The surface of the target covered by the binder was a largely helical face of the human-type small ribosomal subunit protein uS15, from Euteleostomi. It was rich in lysine and arginine, but a strip of leucine, isoleucine and phenylalanine ran through it. The binder was an 89-residue helical minibinder. Nobody measured binding here: the structures and the outcomes below both came from a structure prediction model.

Target, uS15: MVEGSVAWLKLTSDDVKEQIYKLAKKGLTPSQIGVILRDSHGVAQVRFVTGNKILRILKSKGLAPDLPEDLYHLIKKAVAVRKHLERNRKDKDAKFRLILIESRIHRLARYYKTKRVLPPNWKYESSTASALVA
Binder, starting design: PEEVVERIRREGKREIRRRLRRREGPRATEEMIEQDQDIIDSIVDHVYELGFTEEDLEEVKPKLSSDMRELVDIVLKYLRKYERRRRAA

This is the structural model for those sequences.
């Protein structure tokens, strides 16, 4: 028997899950966690060891991020542009950017609602957006 | 001033509801309608809270998707109707 093939199974499902929780508590995204587990710990496929995807594991512990990464970054950009516009109300380029970014936010949110990643009643609001990306 | 803003919101939300029901029929859920109504509110807020002008809205329209352009056009329609009435009175 090749010892190397058995070595991949030395890490129990619980050991992998604990590493996932630790990295998520540091604020890492599921994508970053997957890369770290592959590169640093030799876990090529979390699903094969744990039976679940990283996001599902985090959801079971209440550590899942509230927003998908791409939506989060769009909202962060919109918050920054809106903040700039509050001080610079004549800046037409920023006005264009805000509407365009928010159009992308609304389209992406609709997509995630159809995929059931977001609740169907989820709304983008400038007051809550600032809190979401702080 | 608040009366004009609220009338623009109300008329805009009523119009997108009518258009969605006409276009989608029974498939127009309340969630779909409320989504577009929230965008109407957001566009109105840009005008009254961030100082977007009618010109600003017209200039951005060519860069928007057709569904987003429709919502901007609805807001522009009622902005022109009720802002001109208020100034004329």
């Amino acid at each position: 028997m090749v010892e190397g093939s058995v070595a991949w199974l030395k890490l129990t499902s619980d050991d992998v899950k604990e590493q996932i929780y630790k990295l998520a508590k540091k604020g890492l995204t599921p994508s970053q966690i997957g890369v770290i587990l592959r590169d640093s710990h030799g876990v090529a496929q979390v699903r094969f060891v744990t039976g679940n995807k990283i996001l599902r594991i985090l959801k079971s512990k209440g550590l899942a991020p509230d927003l998908p990464e791409d939506l989060y970054h769009l909202i962060k950009k919109a918050v920054a542009v809106r903040k700039h516009l509050e001080r610079n109300r004549k800046d037409k380029d920023a006005k264009f950017r805000l509407i365009l970014i928010e159009s992308r936010i609304h389209r992406l949110a609709r997509y995630y609602k159809t995929k059931r990643v977001l609740p169907p009643n989820w709304k983008y609001e400038s007051s809550t957006a600032s809190a979401l990306v702080a | 001033p608040e009366e004009v803003v609220e009338r623009i919101r109300r008329e805009g939300k009523r119009e997108i509801r009518r258009r969605l029901r006409r276009r989608e029929g029974p498939r127009a859920t309340e969630e779909m309608i409320e989504q577009d109504q929230d965008i109407i509110d957001s566009i109105v807020d840009h005008v009254y809270e961030l100082g977007f002008t009618e010109e600003d809205l017209e200039e951005v329209k060519p860069k928007l998707s057709s569904d987003m352009r429709e919502l901007v056009d609805i807001v522009l329609k009622y902005l022109r109707k009720y802002e001109r009435r208020r100034r004329a009175a």

In the starting model, the binder's helix 2 lay along the target with His46 against Leu98 and hydrogen-bonded to Glu102, Glu49 paired with Arg82, and Leu50 also against Arg82. In the loop that followed, the binder's Phe52 sat among the target's Leu85, Lys95, Leu98 and Ile99. Helix 3 brought Asp56 to Lys95 and Glu59 to Lys92. Each trial below was compared with the running best, which was at first this starting design.

### Trial 1: Gln35Glu and Leu50Lys

With Gln35Glu and Leu50Lys, both in helix 2, the design ranked far worse, and the starting design remained the running best. Gln35 had made only slight contact with the target's Arg110 and Lys113, while Leu50 had rested on Arg82. The model could not place the variant reliably, so no new contacts can be read. One possible reason is that Lys50 brought a positive charge towards the positive Arg82, but the pair was not separated.

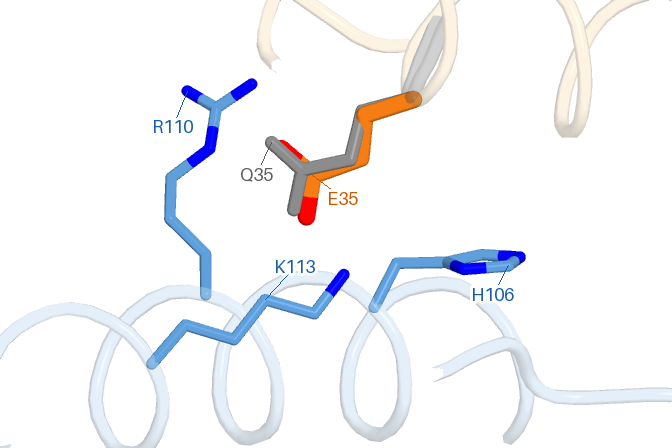
Gln35Glu near the target's His106, Arg110 and Lys113, with the old side chain gray, the new one orange and the target's residues blue; the variant is laid onto the earlier design's pose. Dashes in these pictures mark polar contacts in a single prediction; some don't hold up in repeat predictions, and the text doesn't count them.

### Trial 2: His46Phe and Glu49Ala

The substitutions His46Phe and Glu49Ala, one helical turn apart in helix 2, were together predicted to be very helpful, and the variant became the running best. His46 had touched Leu98 and hydrogen-bonded to Glu102; Phe46 instead lay against Arg82, Leu98, Ile99 and Glu102. Glu49 lost its salt bridge with Arg82, though Ala49 made a backbone hydrogen bond to Arg89 and the binder's Asp45 now paired with Arg82. Phe46 probably suited the nonpolar Leu98 and Ile99 better than histidine did, but the share due to Ala49 is unknown.

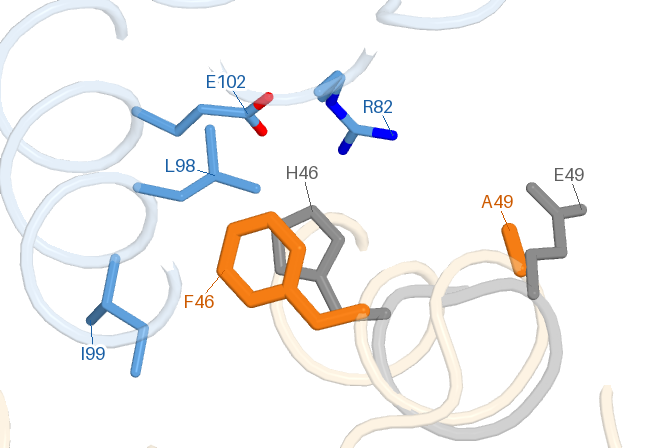
His46Phe and Glu49Ala beside the target's Arg82, Leu98, Ile99 and Glu102.

### Trial 3: Phe52Tyr, Ser65Tyr and Met68Lys

Phe52Tyr and Ser65Tyr, in two loops, were combined with Met68Lys in helix 4. Predicted affinity fell sharply, and the running best was kept. Phe52 had packed against Leu85, Lys95 and Ile99, and Met68 against Ser103 and Arg107; Ser65 had no lasting contact. No trustworthy pose was returned for the variant. Lys68 would have put a positive charge near Arg107, which may have contributed, but any of the three could be responsible.

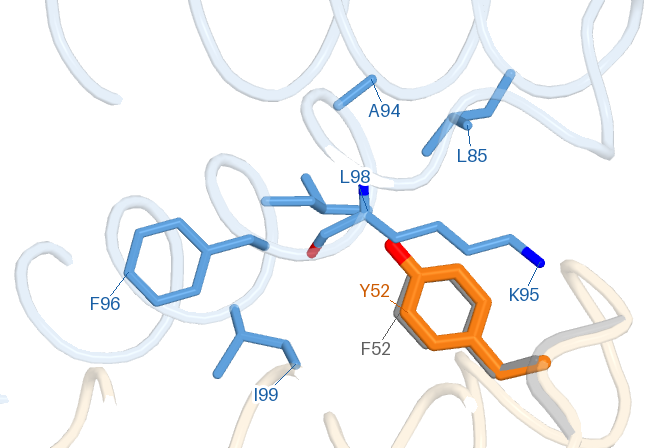
Phe52Tyr near the target's Leu85, Ala94, Lys95, Phe96, Leu98 and Ile99, with the variant laid onto the earlier design's pose.

### Trial 4: Gln35Leu, Leu50Met and Glu59Asp

Gln35Leu and Leu50Met in helix 2, tried with Glu59Asp in helix 3, gave a variant expected to be a weaker binder than the running best, which stood. Leu35 exchanged contact with Arg107 for contact with His106 and stayed on Arg110. Met50 still touched Arg82 and reached Leu85, but the backbone hydrogen bond from position 50 to Arg89 was gone, as was Phe46's contact with Arg82. Asp59 kept the salt bridge with Lys92, as its retained negative charge would allow. These modest changes do not show which substitution did the damage.

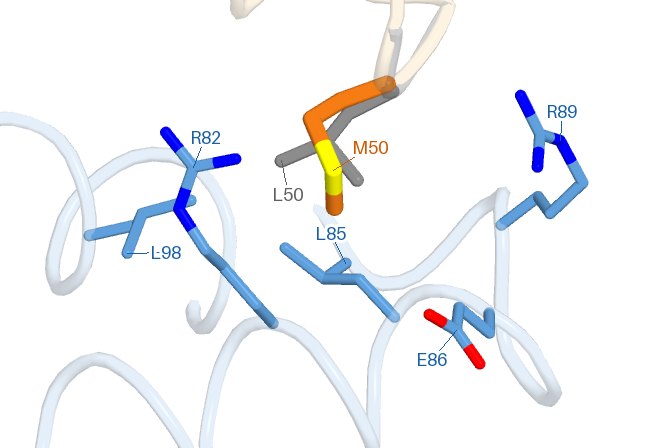
Leu50Met beside the target's Arg82, Leu85, Glu86, Arg89 and Leu98.

### Trial 5: Ile39Arg and Phe52Val

Ile39Arg in helix 2 and Phe52Val in the following loop made a variant that ranked far below the running best, so it was not carried forward. Ile39 had lain against Ser103 and His106, and Phe52 against Leu85, Lys95 and Ile99. The variant's position on the target was too uncertain to compare. Valine is nonpolar like phenylalanine but much smaller, so it may have left the space by Leu85 and Ile99 poorly filled; the charge introduced at position 39 is an equally open explanation.

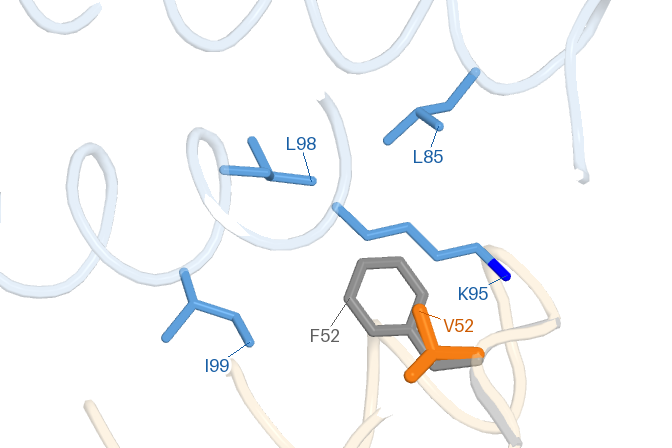
Phe52Val near the target's Leu85, Lys95, Leu98 and Ile99, with the variant laid onto the earlier design's pose.

### Trial 6: Met32Tyr and Asp38Tyr

Two tyrosines entered helix 2 through Met32Tyr and Asp38Tyr. Together they were predicted to be harmful, and the running best did not change. Asp38 had paired with Lys123, touched His106 and made a backbone hydrogen bond to it; Tyr38 kept only packing against Lys123. Met32's slight contact with Arg110 also disappeared. New polar contacts formed elsewhere, including a salt bridge from the binder's Asp36 to Arg110, without rescuing the rank. A likely factor is that tyrosine has no negative charge to offer Lys123.

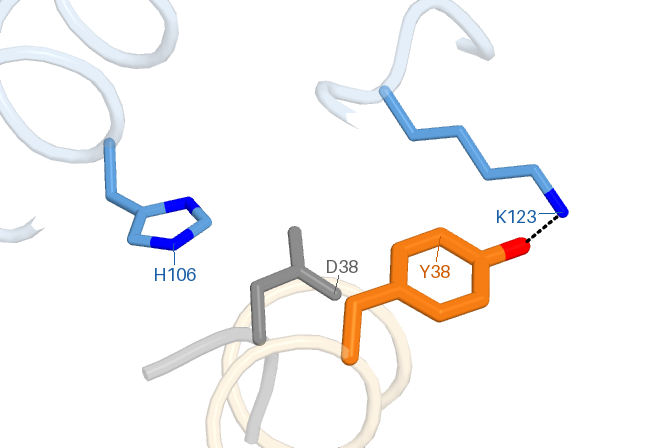
Asp38Tyr beside the target's His106 and Lys123.

### Trial 7: Arg69Lys and Leu71Ile

The conservative substitutions Arg69Lys and Leu71Ile, both in helix 4, raised predicted affinity, and the variant became the new running best. Neither position had a steady contact with the target before or after. The one recorded gain lay elsewhere, where the binder's Met32 came to rest on Arg110. The contacts do not explain the improvement, nor do they say which substitution mattered.

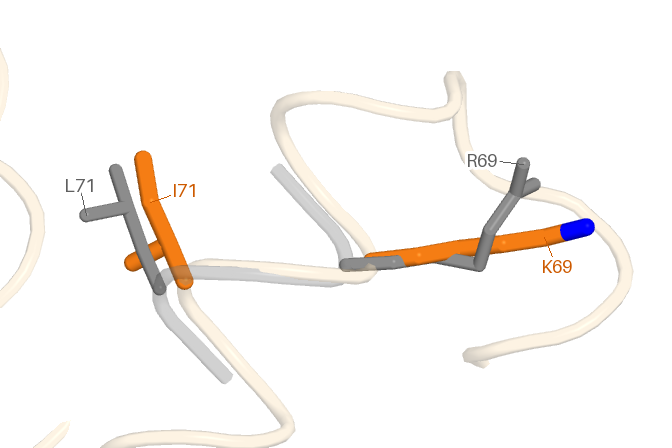
Arg69Lys and Leu71Ile in helix 4, with no target residue close enough to be drawn.

### Trial 8: Asp38Lys and Lys63Trp

Asp38Lys in helix 2 and Lys63Trp at the end of helix 3 gave a much weaker predicted binder, leaving the running best in place. Lys38 lost the contacts with His106 and, while still touching Lys123, formed a salt bridge with Glu125. Trp63 left Phe96 and only grazed Leu100. The whole pose shifted, and contacts from Met32 and Gln35 to Arg107 and Arg110 were lost. Placing lysine beside Lys123 set like charges together, a plausible part of the cost, though Trp63 may have moved the pose as well.

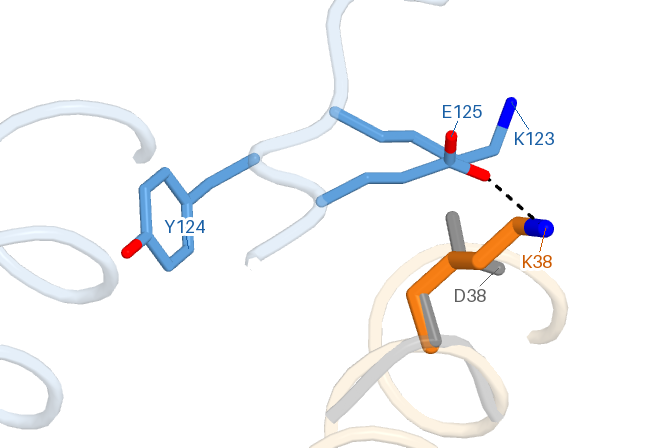
Asp38Lys beside the target's Lys123, Tyr124 and Glu125, with the old binder laid onto the new pose.

### Trial 9: Leu50Phe and Glu55Gln

Leu50Phe, at the end of helix 2, and Glu55Gln, at the start of helix 3, were expected to make binding much weaker; the running best stayed. Phe50 kept Arg82 and added Leu85, but the backbone hydrogen bond to Arg89 was lost. Position 55 had no steady contact either way. Farther along helix 2, Asp38 lost its backbone hydrogen bond to His106, and Met32 and Gln35 lost contacts with Arg110 and Arg107 respectively. Phenylalanine's extra bulk may have disturbed the fit, but the contacts alone do not account for so large a drop.

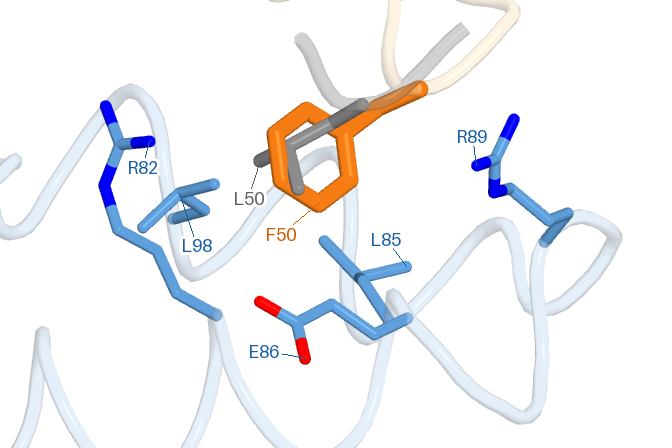
Leu50Phe beside the target's Arg82, Leu85, Glu86, Arg89 and Leu98.

### Trial 10: Gln35Trp and Ala49Ser

Against the running best, the helix 2 pair Gln35Trp and Ala49Ser ranked far worse and was dropped. Locally, contacts increased: Trp35 covered His106, Arg107 and Arg110, its side chain hydrogen-bonded to the backbone of His106, and Ser49 made a backbone hydrogen bond to Arg89. However, Asp38 lost both its packing and its backbone hydrogen bond at His106, and Met32 left Arg110. The large tryptophan may have crowded out these neighbors, so that more contact at one position did not mean a better interface.

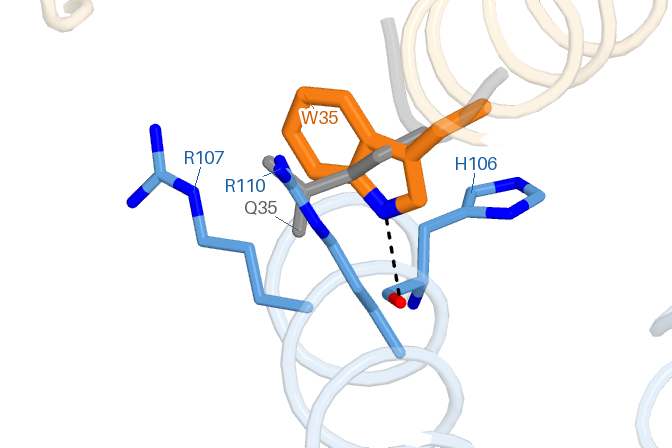
Gln35Trp beside the target's His106, Arg107 and Arg110.

### Trial 11: Asp45Leu and Phe52Asp

Asp45Leu in helix 2 was paired with Phe52Asp in the loop, and the combination was predicted to be severely harmful. The running best was retained. Asp45 had formed a salt bridge with Arg82 and a hydrogen bond with Ser126, while Phe52 had covered Leu85, Lys95 and Ile99. The variant had no dependable modelled pose. Leucine cannot pair with Arg82 as aspartate does, which may be one reason, but the loss of Phe52 cannot be set apart from it.

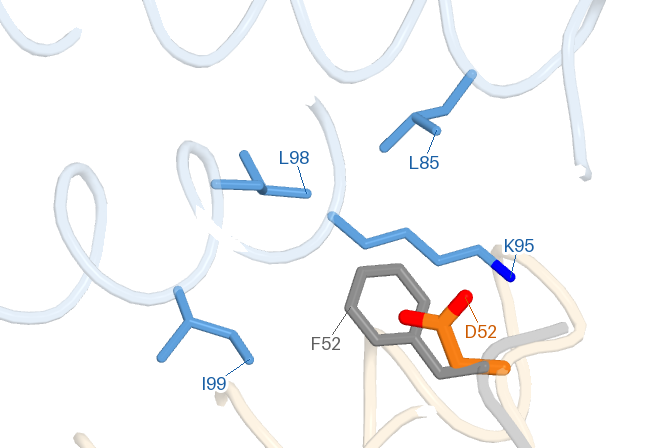
Phe52Asp near the target's Leu85, Lys95, Leu98 and Ile99, with the variant laid onto the earlier design's pose.

### Trial 12: Gln35Val and Phe46Arg

Gln35Val and Phe46Arg, both in helix 2, lowered predicted affinity by a large margin, and the running best held its place. Val35 still touched Arg107 and Arg110 and added His106. Arg46 kept Leu98 and gained a salt bridge with Glu102 and a hydrogen bond to Ser126, but left Arg82 and Ile99. The salt bridge between the binder's Asp45 and Arg82 was also lost. Charged arginine was probably a poorer partner than phenylalanine for the nonpolar part of this surface, even with Glu102 close by.

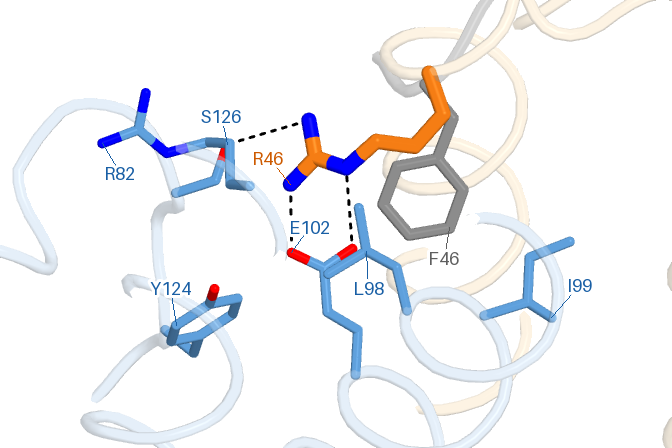
Phe46Arg beside the target's Arg82, Leu98, Ile99, Glu102, Tyr124 and Ser126.

### Trial 13: Phe46Tyr and Asp56His

Phe46Tyr in helix 2 and Asp56His in helix 3 produced a variant ranked far worse, and the running best carried on unchanged. Phe46 had touched Arg82, Leu98, Ile99 and Glu102; Asp56 had packed against Lys95 and formed a salt bridge with it. Again the model settled on no credible placement. Histidine lacks aspartate's negative charge, so the pairing with Lys95 may have been missed, but the trial does not tell this apart from the effect of Tyr46.

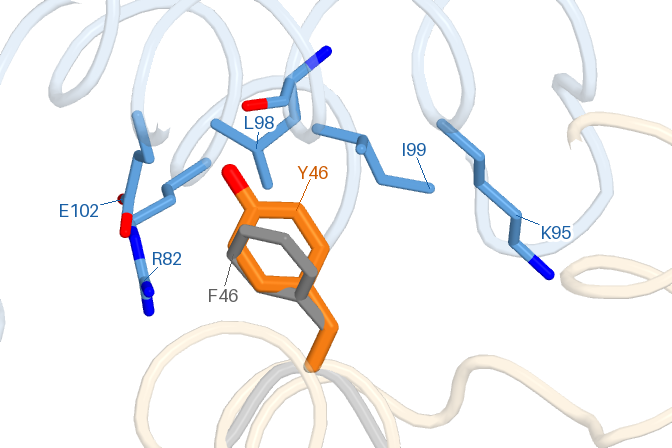
Phe46Tyr near the target's Arg82, Lys95, Leu98, Ile99 and Glu102, with the variant laid onto the earlier design's pose.

### Trial 14: Glu34Arg, Asp36Gln and Met68Leu

Glu34Arg and Asp36Gln in helix 2, with Met68Leu in helix 4, ranked better as a set and became the running best. Positions 34 and 36 had no steady contact before or after. Leu68 stayed on Ser103 but gave up Arg107. Elsewhere, Gln35 added contact with His106 and Asp41 formed a salt bridge with Lys123, although the binder's Lys13 also came near that lysine. The new pairing of opposite charges may have helped; which substitution brought it about is unclear.

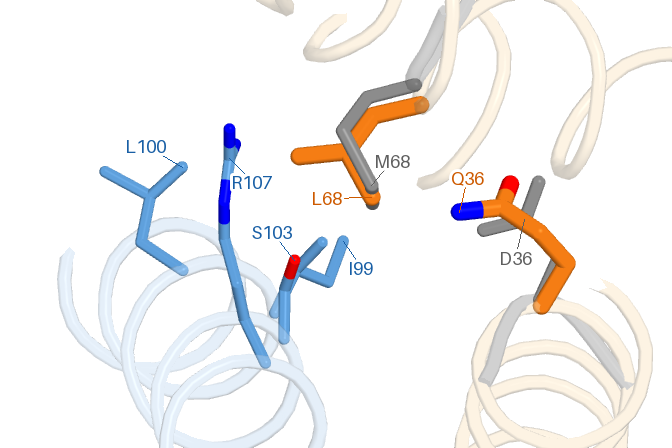
Met68Leu and Asp36Gln, with the target's Ile99, Leu100, Ser103 and Arg107.

### Trial 15: Glu31Gln, Phe46Pro and Phe52Glu

Glu31Gln and Phe46Pro in helix 2, together with Phe52Glu in the loop, were expected to yield a far weaker binder. The running best was kept. Glu31 had only brushed Arg110, but Phe46 and Phe52 had between them covered Arg82, Leu85, Lys95, Leu98, Ile99 and Glu102. The variant could not be positioned with confidence. Losing two aromatic side chains from the nonpolar strip is the likeliest cause, though their separate shares are unknown.

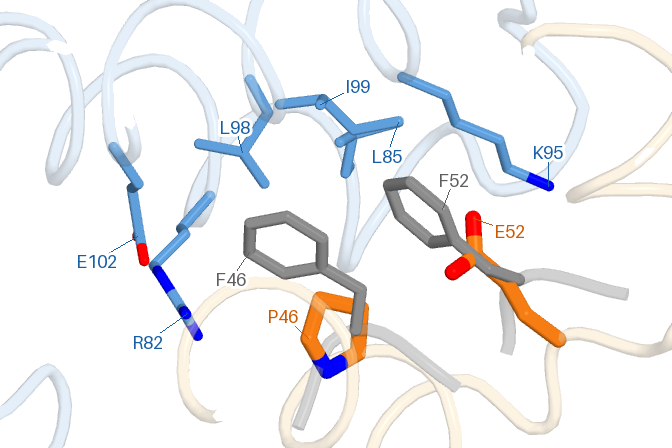
Phe52Glu and Phe46Pro near the target's Arg82, Leu85, Lys95, Leu98, Ile99 and Glu102, with the variant laid onto the earlier design's pose.

### Trial 16: Glu59Ile and Leu64His

For Glu59Ile in helix 3 and Leu64His in the loop after it, predicted affinity was far lower than for the running best, which remained in place. Glu59 had packed against Lys92 and formed a salt bridge with it, and Leu64 had rested on Phe96. Ile59 and His64 held no steady contact, the pose moved, and Leu68 lost Ser103. Isoleucine has no charge with which to hold Lys92, a probable contributor alongside the loss of Leu64.

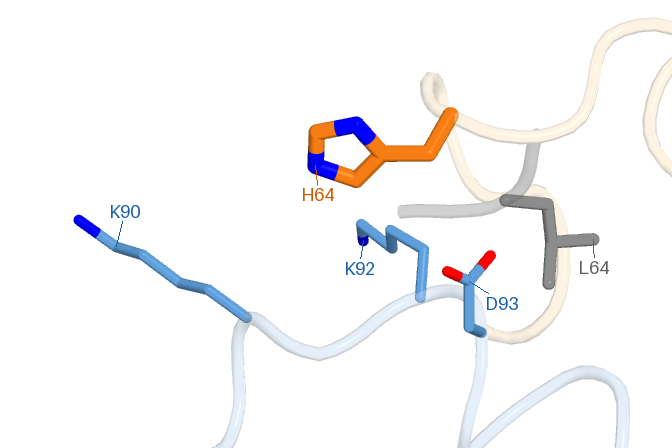
Leu64His near the target's Lys90, Lys92 and Asp93, with the old binder laid onto the new pose.

### Trial 17: Asp45Glu and Phe52Gln

Asp45Glu in helix 2 and Phe52Gln in the loop were together predicted to be strongly harmful, and the running best was not replaced. Asp45 had held Arg82 and Ser126, and Phe52 had packed on Leu85, Lys95 and Ile99. No firm pose emerged. Glutamate keeps the negative charge, so charge alone does not explain the result; polar glutamine may have been a poor substitute for phenylalanine, but the longer side chain at position 45 could also have mattered.

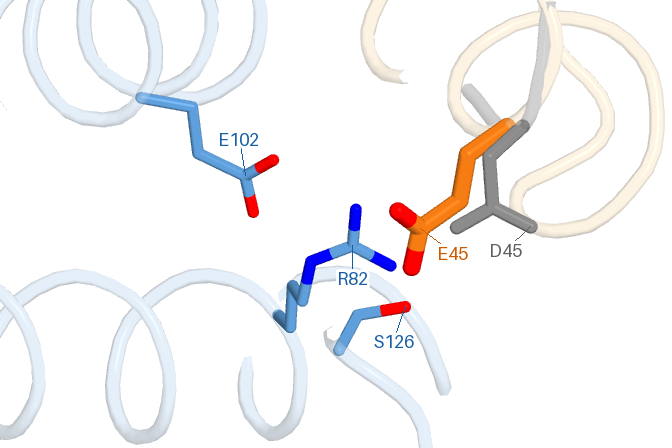
Asp45Glu near the target's Arg82, Glu102 and Ser126, with the variant laid onto the earlier design's pose.

### The best design and what the target favors

The overall best was the variant from trial 14, which ranked far better than the starting design. It carried Glu34Arg, Asp36Gln, His46Phe, Glu49Ala, Met68Leu, Arg69Lys and Leu71Ile.

Binder, final design: PEEVVERIRREGKREIRRRLRRREGPRATEEMIRQQQDIIDSIVDFVYALGFTEEDLEEVKPKLSSDLKEIVDIVLKYLRKYERRRRAA

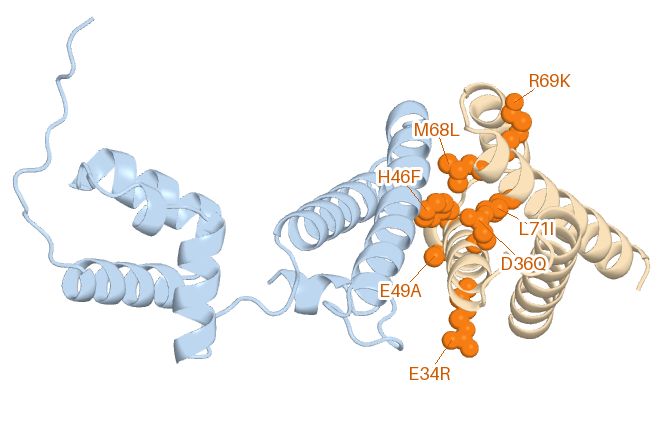
The whole final complex, with the target pale blue, the binder pale orange and the side chains that differ from the start as orange spheres.

The predictions favor a binder that sets aromatic side chains against the target's nonpolar strip and negative ones against its lysines and arginines. Phenylalanine was favored at position 46, against Leu98 and Ile99: it arrived in a much better design, and arginine, tyrosine and proline all appeared in much worse ones. It was also favored at position 52, against Leu85, Lys95 and Ile99, where tyrosine, valine, aspartate, glutamate and glutamine all accompanied large losses. Every one of these trials changed another position too, so the pattern is stronger than any single case.

Around this strip, the predictions favor keeping Asp38 for Lys123 and His106, Asp45 for Arg82 and Ser126, Asp56 for Lys95, and Glu59 for Lys92. At position 59, aspartate preserved the salt bridge in a worse design, while isoleucine lost it in a far worse one. The case for Asp45 is less certain, because both of its replacements came with a change at Phe52.

Leu50 and Gln35 are also best left alone on this evidence. Lysine, methionine and phenylalanine at position 50, and glutamate, leucine, tryptophan and valine at position 35, all appeared in lower-ranked designs, some despite added contacts. At position 68, by Ser103, leucine was accepted in a better design, whereas lysine appeared in a much worse one.

What the predictions advise against is polar or undersized replacements for the two phenylalanines, positive charge facing the target's own basic residues, and bulk added merely to gain contact. The gains that came with changes in helix 4, away from the target, remain unexplained.